# Side-chain replacements in a minibinder against a DUF4878 protein

A site that mixes nonpolar side chains with polar and charged ones poses a chemical problem: a binder must cover the former without leaving the latter buried and unpaired. Here, a 63-residue minibinder was varied against such a site on a DUF4878 domain-containing protein from the Chryseobacterium group. All structures and binding effects were computed, and none was measured.

Target sequence: MMKKKLLILLLSIFYTFSFSQNNYENTIKKDLTSFVQNMRSKDMDKAVEHIYPKYFNVVSKEQMKKILNLTYNNPAIKTTILDFKVLDVEKPEKINNEFFSFTNYRFKMNLKIDWTSFPNNQQIKAQISDGLYKKFGKENVIYSLKQDDYIINAKMKACAVSNNGNEWKFVIIDKNYKPELAKVLPEKILNKF

Starting binder: MNELFKFSVKQYKELYKFFKKEKEITAKEAVRIAELNGGLFHLVDHIFNKEELKEFYKEVKKD

The two are predicted to dock like this:
């Protein structure tokens, strides 16, 4: 039978080691993956539950569902998420009572436009193609003549926010939208992008 | 204005009318929030020049 002091020491070492194995990277990856999977399955009721709740002071949850449905359930613009990967997760920073972490991810998507909305208009197709090249980079956009669609590699950044370090909600990050993001994120976070 | 401009106005006008029912918001704010959170429809800034964007937001605001 081990001495009580040795057993207590072993339990303390095990407890400390088990605590240090918990990390934000696993929980952020899990929650972001769930968010994207709900988007991929086009379940916007579930998808909006992954958005940082403070955002709903700016636009309601119903308004956000409308945005997501316009984007991913648009009958004129069929979008299919083909692949998703978390690239890296930054160490969270505590600001007030919340943790904030930048998370880089990518997804591959198929974009198929219903050209019957623009019959016999090669100029419109060229404008859309040029817009996609400017937004995503020409090397990240592949047009298939045979399928008459696009494959797009989108590199994205999100801010993961949590009050407990285990459950994370997200805000999409884009430096061109700082005025809009200033309504949601603290200034210290805004200054990092 | 071409067919892409008219199509874009139609899409965002319905969105803007939905948004303003619940909160005071400008057409520009509504469109930019939708583009940020929609991701793929972040094309208006890449397709239209500065003068076209002014006209776009004006048209989205119209009844």

Each candidate was made from, and compared with, the best design so far. Replacements always refer to the binder.

## Helix 2 and its neighbours

The first candidate combined Q11W, R32N and N37Y. Gln11 had hydrogen-bonded to target Asn74, Arg32 had formed a salt bridge with target Glu180, and Asn37 had hydrogen-bonded to target Tyr55. The set was predicted to be damaging and was dropped. No reliable complex emerged, possibly because these polar pairings were disrupted together.

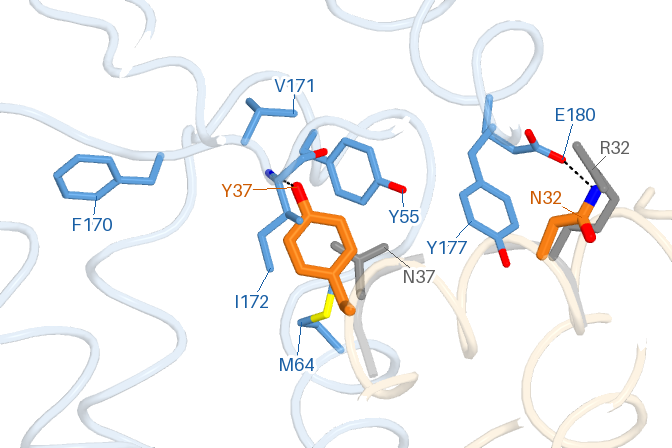
N37Y and R32N near target Tyr55, Met64, Tyr177 and Glu180, with old side chains gray, new ones orange and target residues blue. These views use one predicted model apiece and draw its polar contacts as dashes; some don't hold up in repeat predictions, and the text doesn't count them.

I33L altered a helix 2 residue that lay against target Val59. It scored above the starting binder and became the best design so far. Leu33 also reached target Val58 and Glu180, suggesting that moving the side-chain branch outward improved the fit, although binder Glu29 lost its salt bridge to target Lys183.

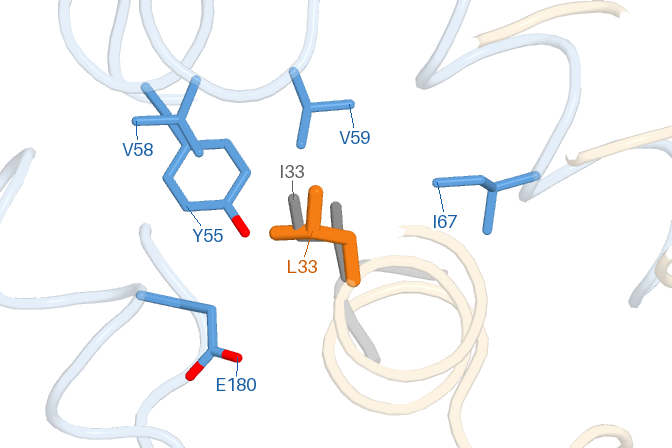
I33L beside target Val58, Val59 and Glu180.

## The loop after helix 2

F41Y added a hydroxyl to a ring that contacted target Leu70, Thr71 and Ile77. This was predicted to be severely damaging and was discarded. The complex could not be modelled with confidence; a hydroxyl may be costly to bury in this largely nonpolar patch.

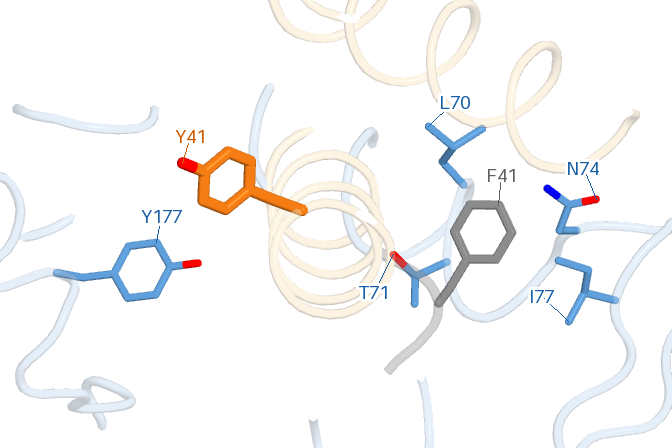
F41Y, overlaid on the earlier pose, near target Leu70, Thr71 and Ile77.

E35Q, L40P and F41L came together. Glu35 had rested on target Tyr177, Leu40 on target Met109, Phe136 and Ile152, and Phe41 on the patch just described. Predicted to be advantageous, all three were carried forward. Gln35 stayed on target Tyr177, Pro40 gained a backbone hydrogen bond to target Lys135, and Leu41 shifted toward target Thr79 and Leu111. The loop may have seated better, but no single replacement could be credited.

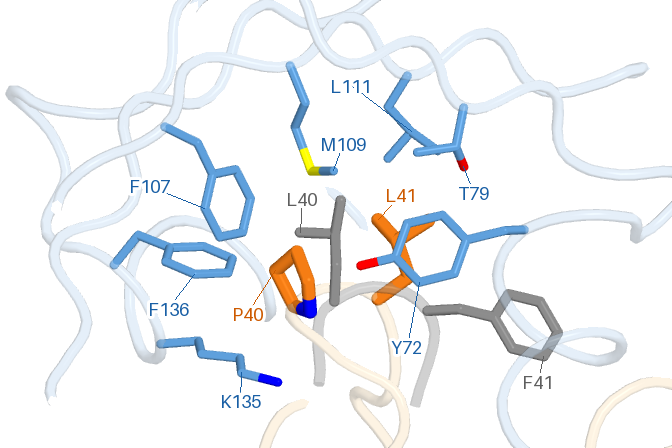
L40P and F41L among target Thr79, Met109, Leu111, Lys135 and Phe136.

## Helix 1 and accompanying positions

L4V, A34M and L43A changed three nonpolar contacts: Leu4 with target Phe118, Ile124, Gln127 and Ile128, Ala34 with target Ile67, and Leu43 with target Leu132 and Lys135. The candidate scored far below the best design so far. Its placement was uncertain, leaving lost coverage or crowding by methionine as conjectures.

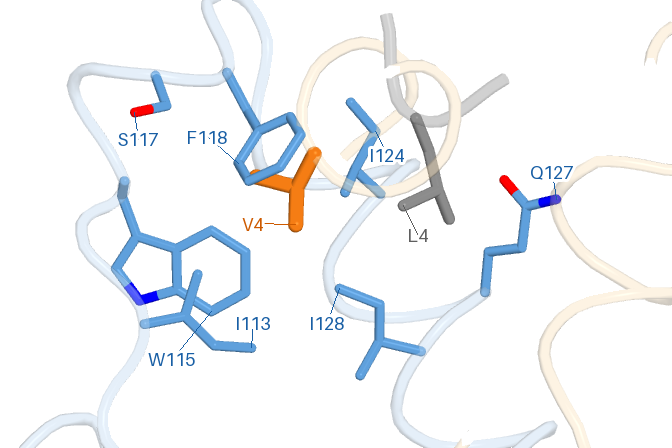
L4V, overlaid on the earlier pose, near target Phe118, Ile124 and Ile128.

Next came N2G, F18Y and F19Y. Asn2 had hydrogen-bonded to target Gln127, while Phe18 and Phe19 covered the target helix from Glu62 to Ile67. The combination was predicted to be strongly damaging. Gly2 made no lasting contact and Tyr18 retained only target Lys66, whereas Tyr19 kept its partners and added target Val59. The losses at positions 2 and 18 were therefore the likelier causes.

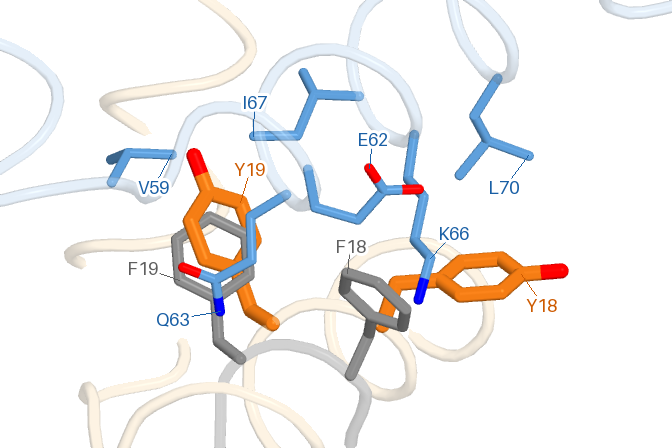
F18Y and F19Y along target Val59, Glu62, Gln63, Lys66 and Ile67.

E3A shortened a residue that only grazed target Phe118, Pro119 and Ile124. It scored below the best design so far. Ala3 grazed the same residues, and the backbone hydrogen bond of binder Gly38 moved from target Thr71 to Tyr72. These contacts did not explain the result.

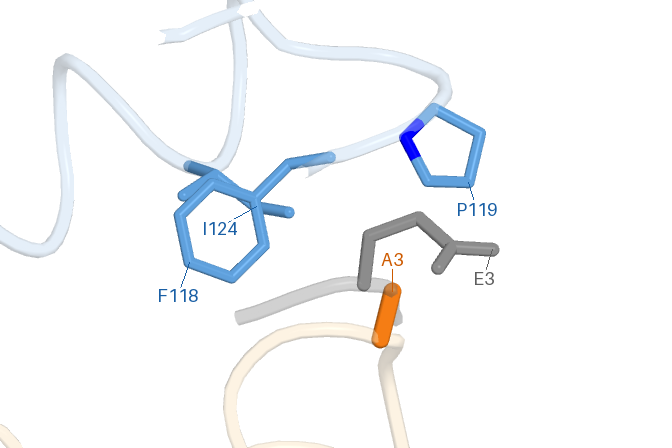
E3A beside target Phe118, Pro119 and Ile124.

L4Y, N37R and G38W enlarged Leu4 in its cluster around target Ile124, Asn37 at target Tyr55 and Met64, and Gly38, whose backbone bonded to target Thr71. Severe damage was predicted. Tyr4 lost target Phe118 and Ile124, Arg37 merely brushed target Ile172, and the Trp38 backbone bonded to target Tyr72. Arginine was plausibly too long to reproduce the asparagine's bond to target Tyr55.

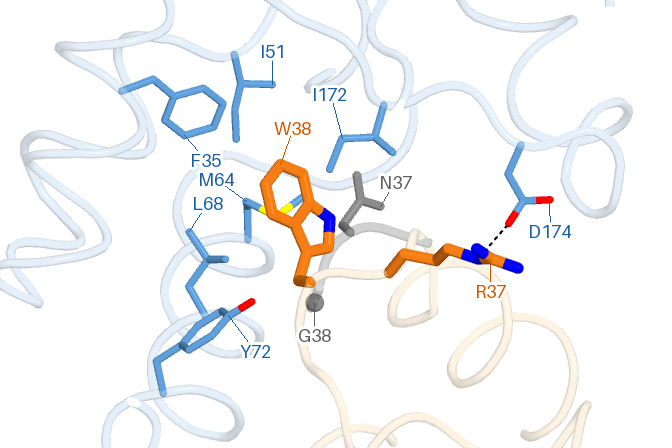
N37R and G38W near target Met64, Leu68, Tyr72 and Ile172.

F7E was paired with L36F. Phe7 had covered target Ala76, Ile77 and Phe118, and Leu36 had met target Tyr177 and Leu181. The pair scored below the best design so far. Phe36 added target Tyr55 and Ile172, but Glu7 kept only target Phe118. Placing a carboxylate on a nonpolar surface probably outweighed any gain.

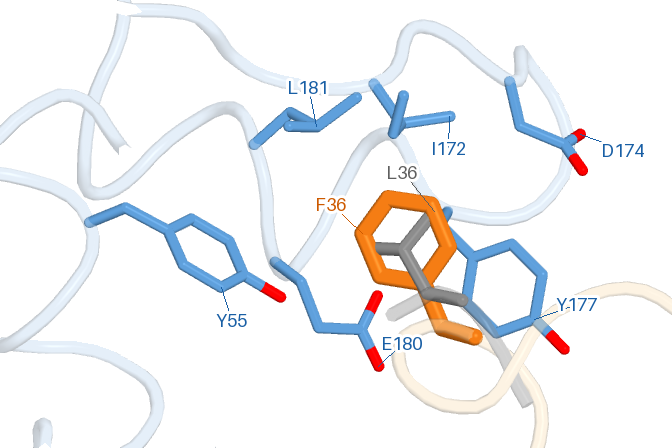
L36F among target Tyr55, Ile172, Tyr177 and Leu181.

L4Q, L41F and F48I involved the Leu4 cluster, the contacts of Leu41 with target Thr71, Thr79 and Leu111, and a marginal contact of Phe48 with target Gln127. This candidate fell far below the best design so far and yielded no dependable structure. A polar residue at position 4 was one possible cause, though not an isolated one.

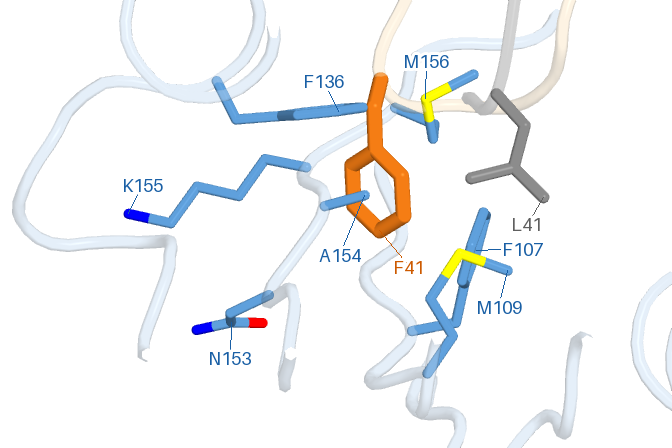
L41F, overlaid on the earlier pose, near target Phe107, Met109 and Phe136.

## The pocket around target Tyr55 and Tyr177

A30V altered a residue with no persistent target contact, and the accompanying L36H replaced the leucine against target Tyr177 and Leu181. The pair was predicted to be advantageous and was retained. Val30 remained off the interface. His36 kept the leucine's partners and added hydrogen bonds to target Tyr55 and the backbone of target Ile172. A compact ring able to satisfy polar groups probably suited this pocket, although L36H was not tried alone.

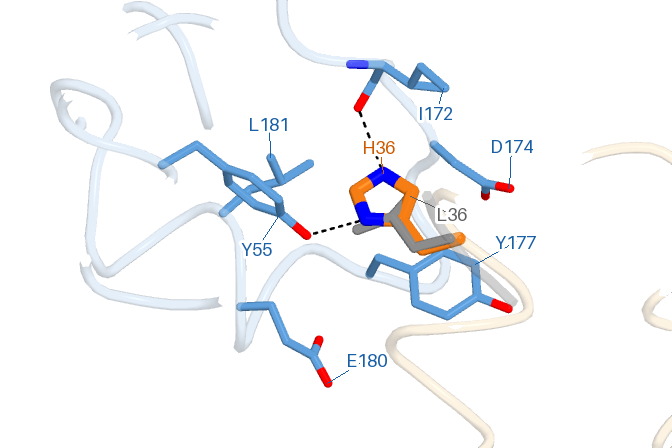
L36H among target Tyr55, Ile172, Tyr177 and Leu181.

L4Y, F18L and H36W replaced that histidine, Leu4 on target Ile124, Gln127 and Ile128, and Phe18 on target Glu62, Gln63 and Lys66. The result scored far below the best design so far, and the binder shifted. Leu18 kept its partners, but Tyr4 left its cluster and Trp36 made none of the histidine's hydrogen bonds. Either larger ring could have forced the movement.

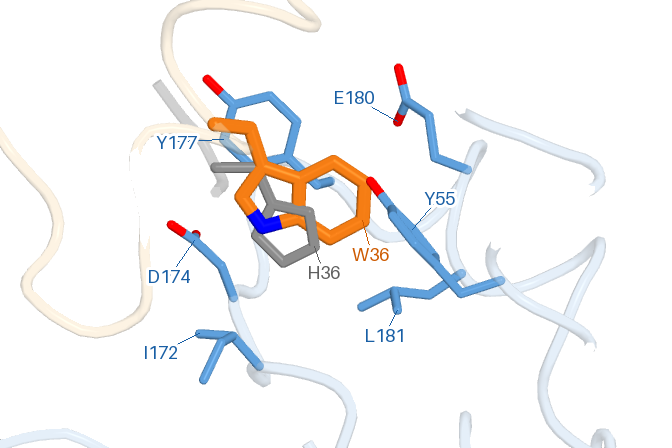
H36W beside target Tyr55, Tyr177, Glu180 and Leu181.

## The loops and flanking helices

K23R, L43A and I47A were introduced together. Lys23 had bonded to the backbone of target Val58, Leu43 had touched target Leu132 and Lys135, and Ile47 had lain against target Gln127. The candidate scored above the best design so far and replaced it. Arg23 kept its bond, Ala43 added target Gly131, and Ala47 preserved a backbone bond to target Gln127. Smaller side chains may have let the loop approach this helix more closely. In hindsight, L43A alone was unlikely to explain the earlier result with L4V and A34M.

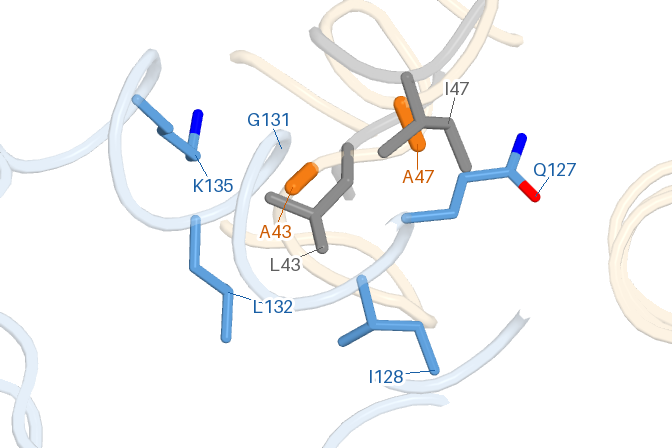
L43A and I47A along target Gln127, Gly131, Leu132 and Lys135.

R32F replaced the arginine that paired with target Glu180, lay on target Tyr177 and bonded to the backbone of target Asn176. By itself it was predicted to be severely damaging, and no credible complex was obtained. Phenylalanine, like the earlier asparagine, could not supply the salt bridge, suggesting that a long, positive side chain mattered here.

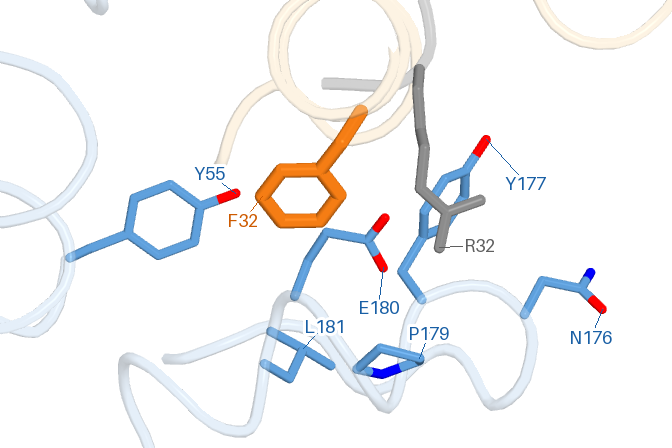
R32F near target Asn176, Tyr177 and Glu180.

H46S removed a ring lying across target Gly131, Lys134 and Lys135. The replacement was predicted to be tolerated, with no clear gain, so histidine stayed. Ser46 touched only target Gly131, implying that the lysine contacts contributed little or were offset by contacts gained elsewhere.

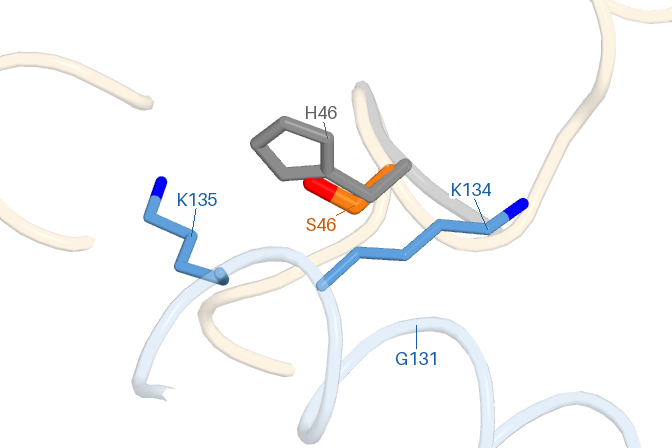
H46S beside target Gly131, Lys134 and Lys135.

F7Y, F19K and A47K changed Phe7 on target Ala76, Ile77 and Phe118, Phe19 on target Val59, Gln63 and Ile67, and Ala47 beside target Gln127. Together they scored far below the best design so far, without a trustworthy binding geometry. Polar or charged groups on nonpolar surfaces were a plausible cause.

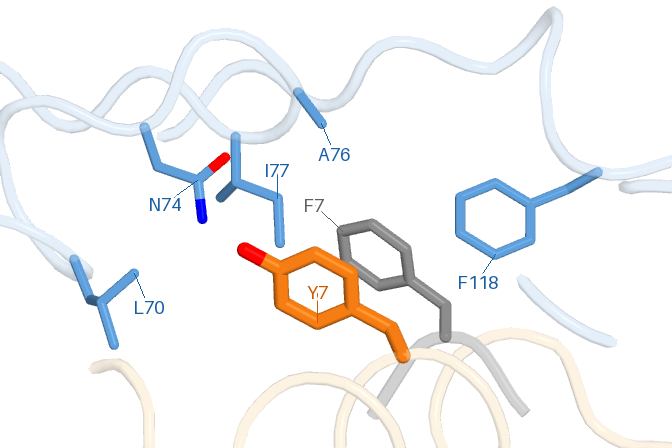
F7Y, overlaid on the earlier pose, near target Ala76, Ile77 and Phe118.

P40G exchanged the loop proline, by then resting on target Leu70, for glycine. The prediction was damaging. Gly40 held no stable contact, and binder His42 lost target Met109. Both the nonpolar surface and the rigidity of proline may have been missed.

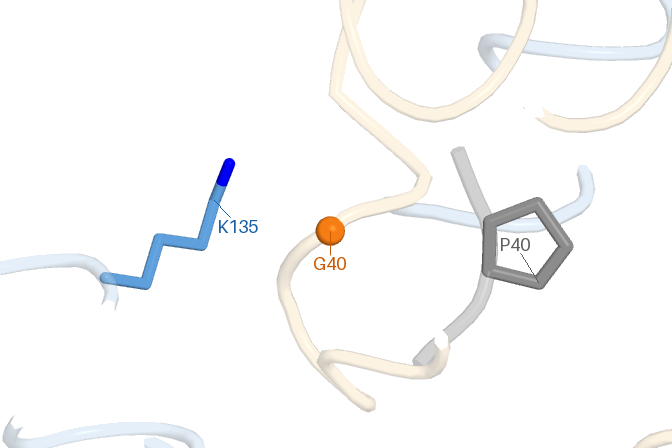
P40G near target Lys135, with the earlier binder overlaid on the new pose.

P40D, D45E and E52D altered the same proline and two residues that lightly touched the target, Asp45 at Tyr177 and Glu52 in helix 3 at Gln127. This set was predicted to be highly damaging and gave no reliable complex. A charge beside target Leu70 seemed a likelier cause than the two conservative exchanges.

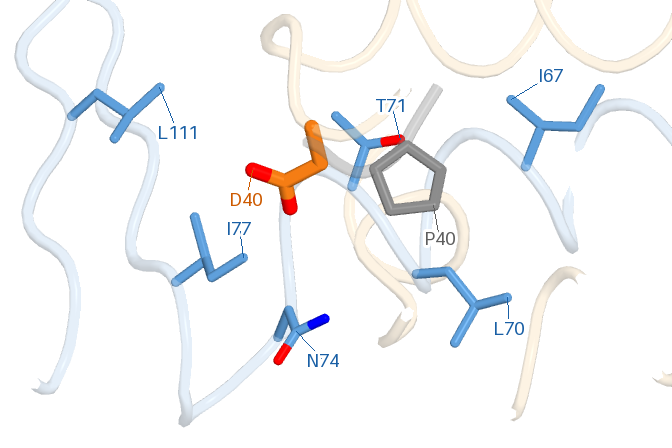
P40D, overlaid on the earlier pose, near target Leu70, Thr71 and Ile77.

## The interface as a whole

The best design overall carried K23R, A30V, I33L, E35Q, L36H, L40P, F41L, L43A and I47A. It scored far above the starting binder, with a confidently predicted interface.

Final binder: MNELFKFSVKQYKELYKFFKKEREITAKEVVRLAQHNGGPLHAVDHAFNKEELKEFYKEVKKD

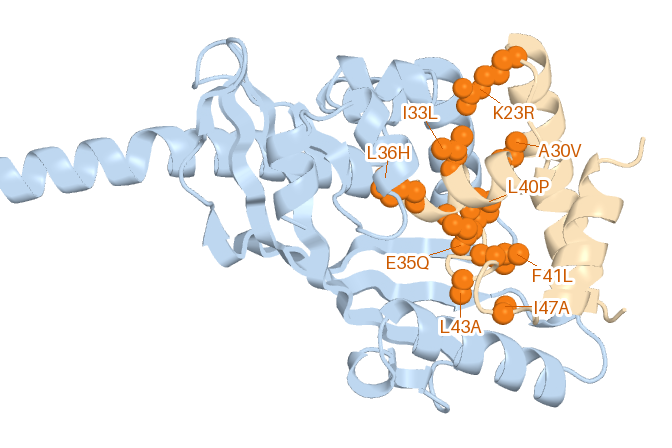
The final complex, with the target pale blue, the binder pale orange and side chains that differ from the start as orange spheres.

The predictions favored nonpolar coverage from helix 1: Leu4 on target Ile124 and Ile128, Phe7 on target Ala76, Ile77 and Phe118, and Phe18 and Phe19 along target Val59 to Ile67. On helix 2, they favored Leu33 against target Val59 and well-matched polar groups, with Arg32 at target Glu180 and His36 and Asn37 at target Tyr55. The following loop did best with Pro40, Leu41 and alanines at 43 and 47, while position 46 accepted serine.

The clearest changes to avoid, each tried alone, were phenylalanine for Arg32, tyrosine at 41, glycine at 40 and, for unexplained reasons, alanine for Glu3. Combined replacements also argued, less directly, against replacing Leu4, enlarging Asn37 or placing charge at positions 7, 19 and 40.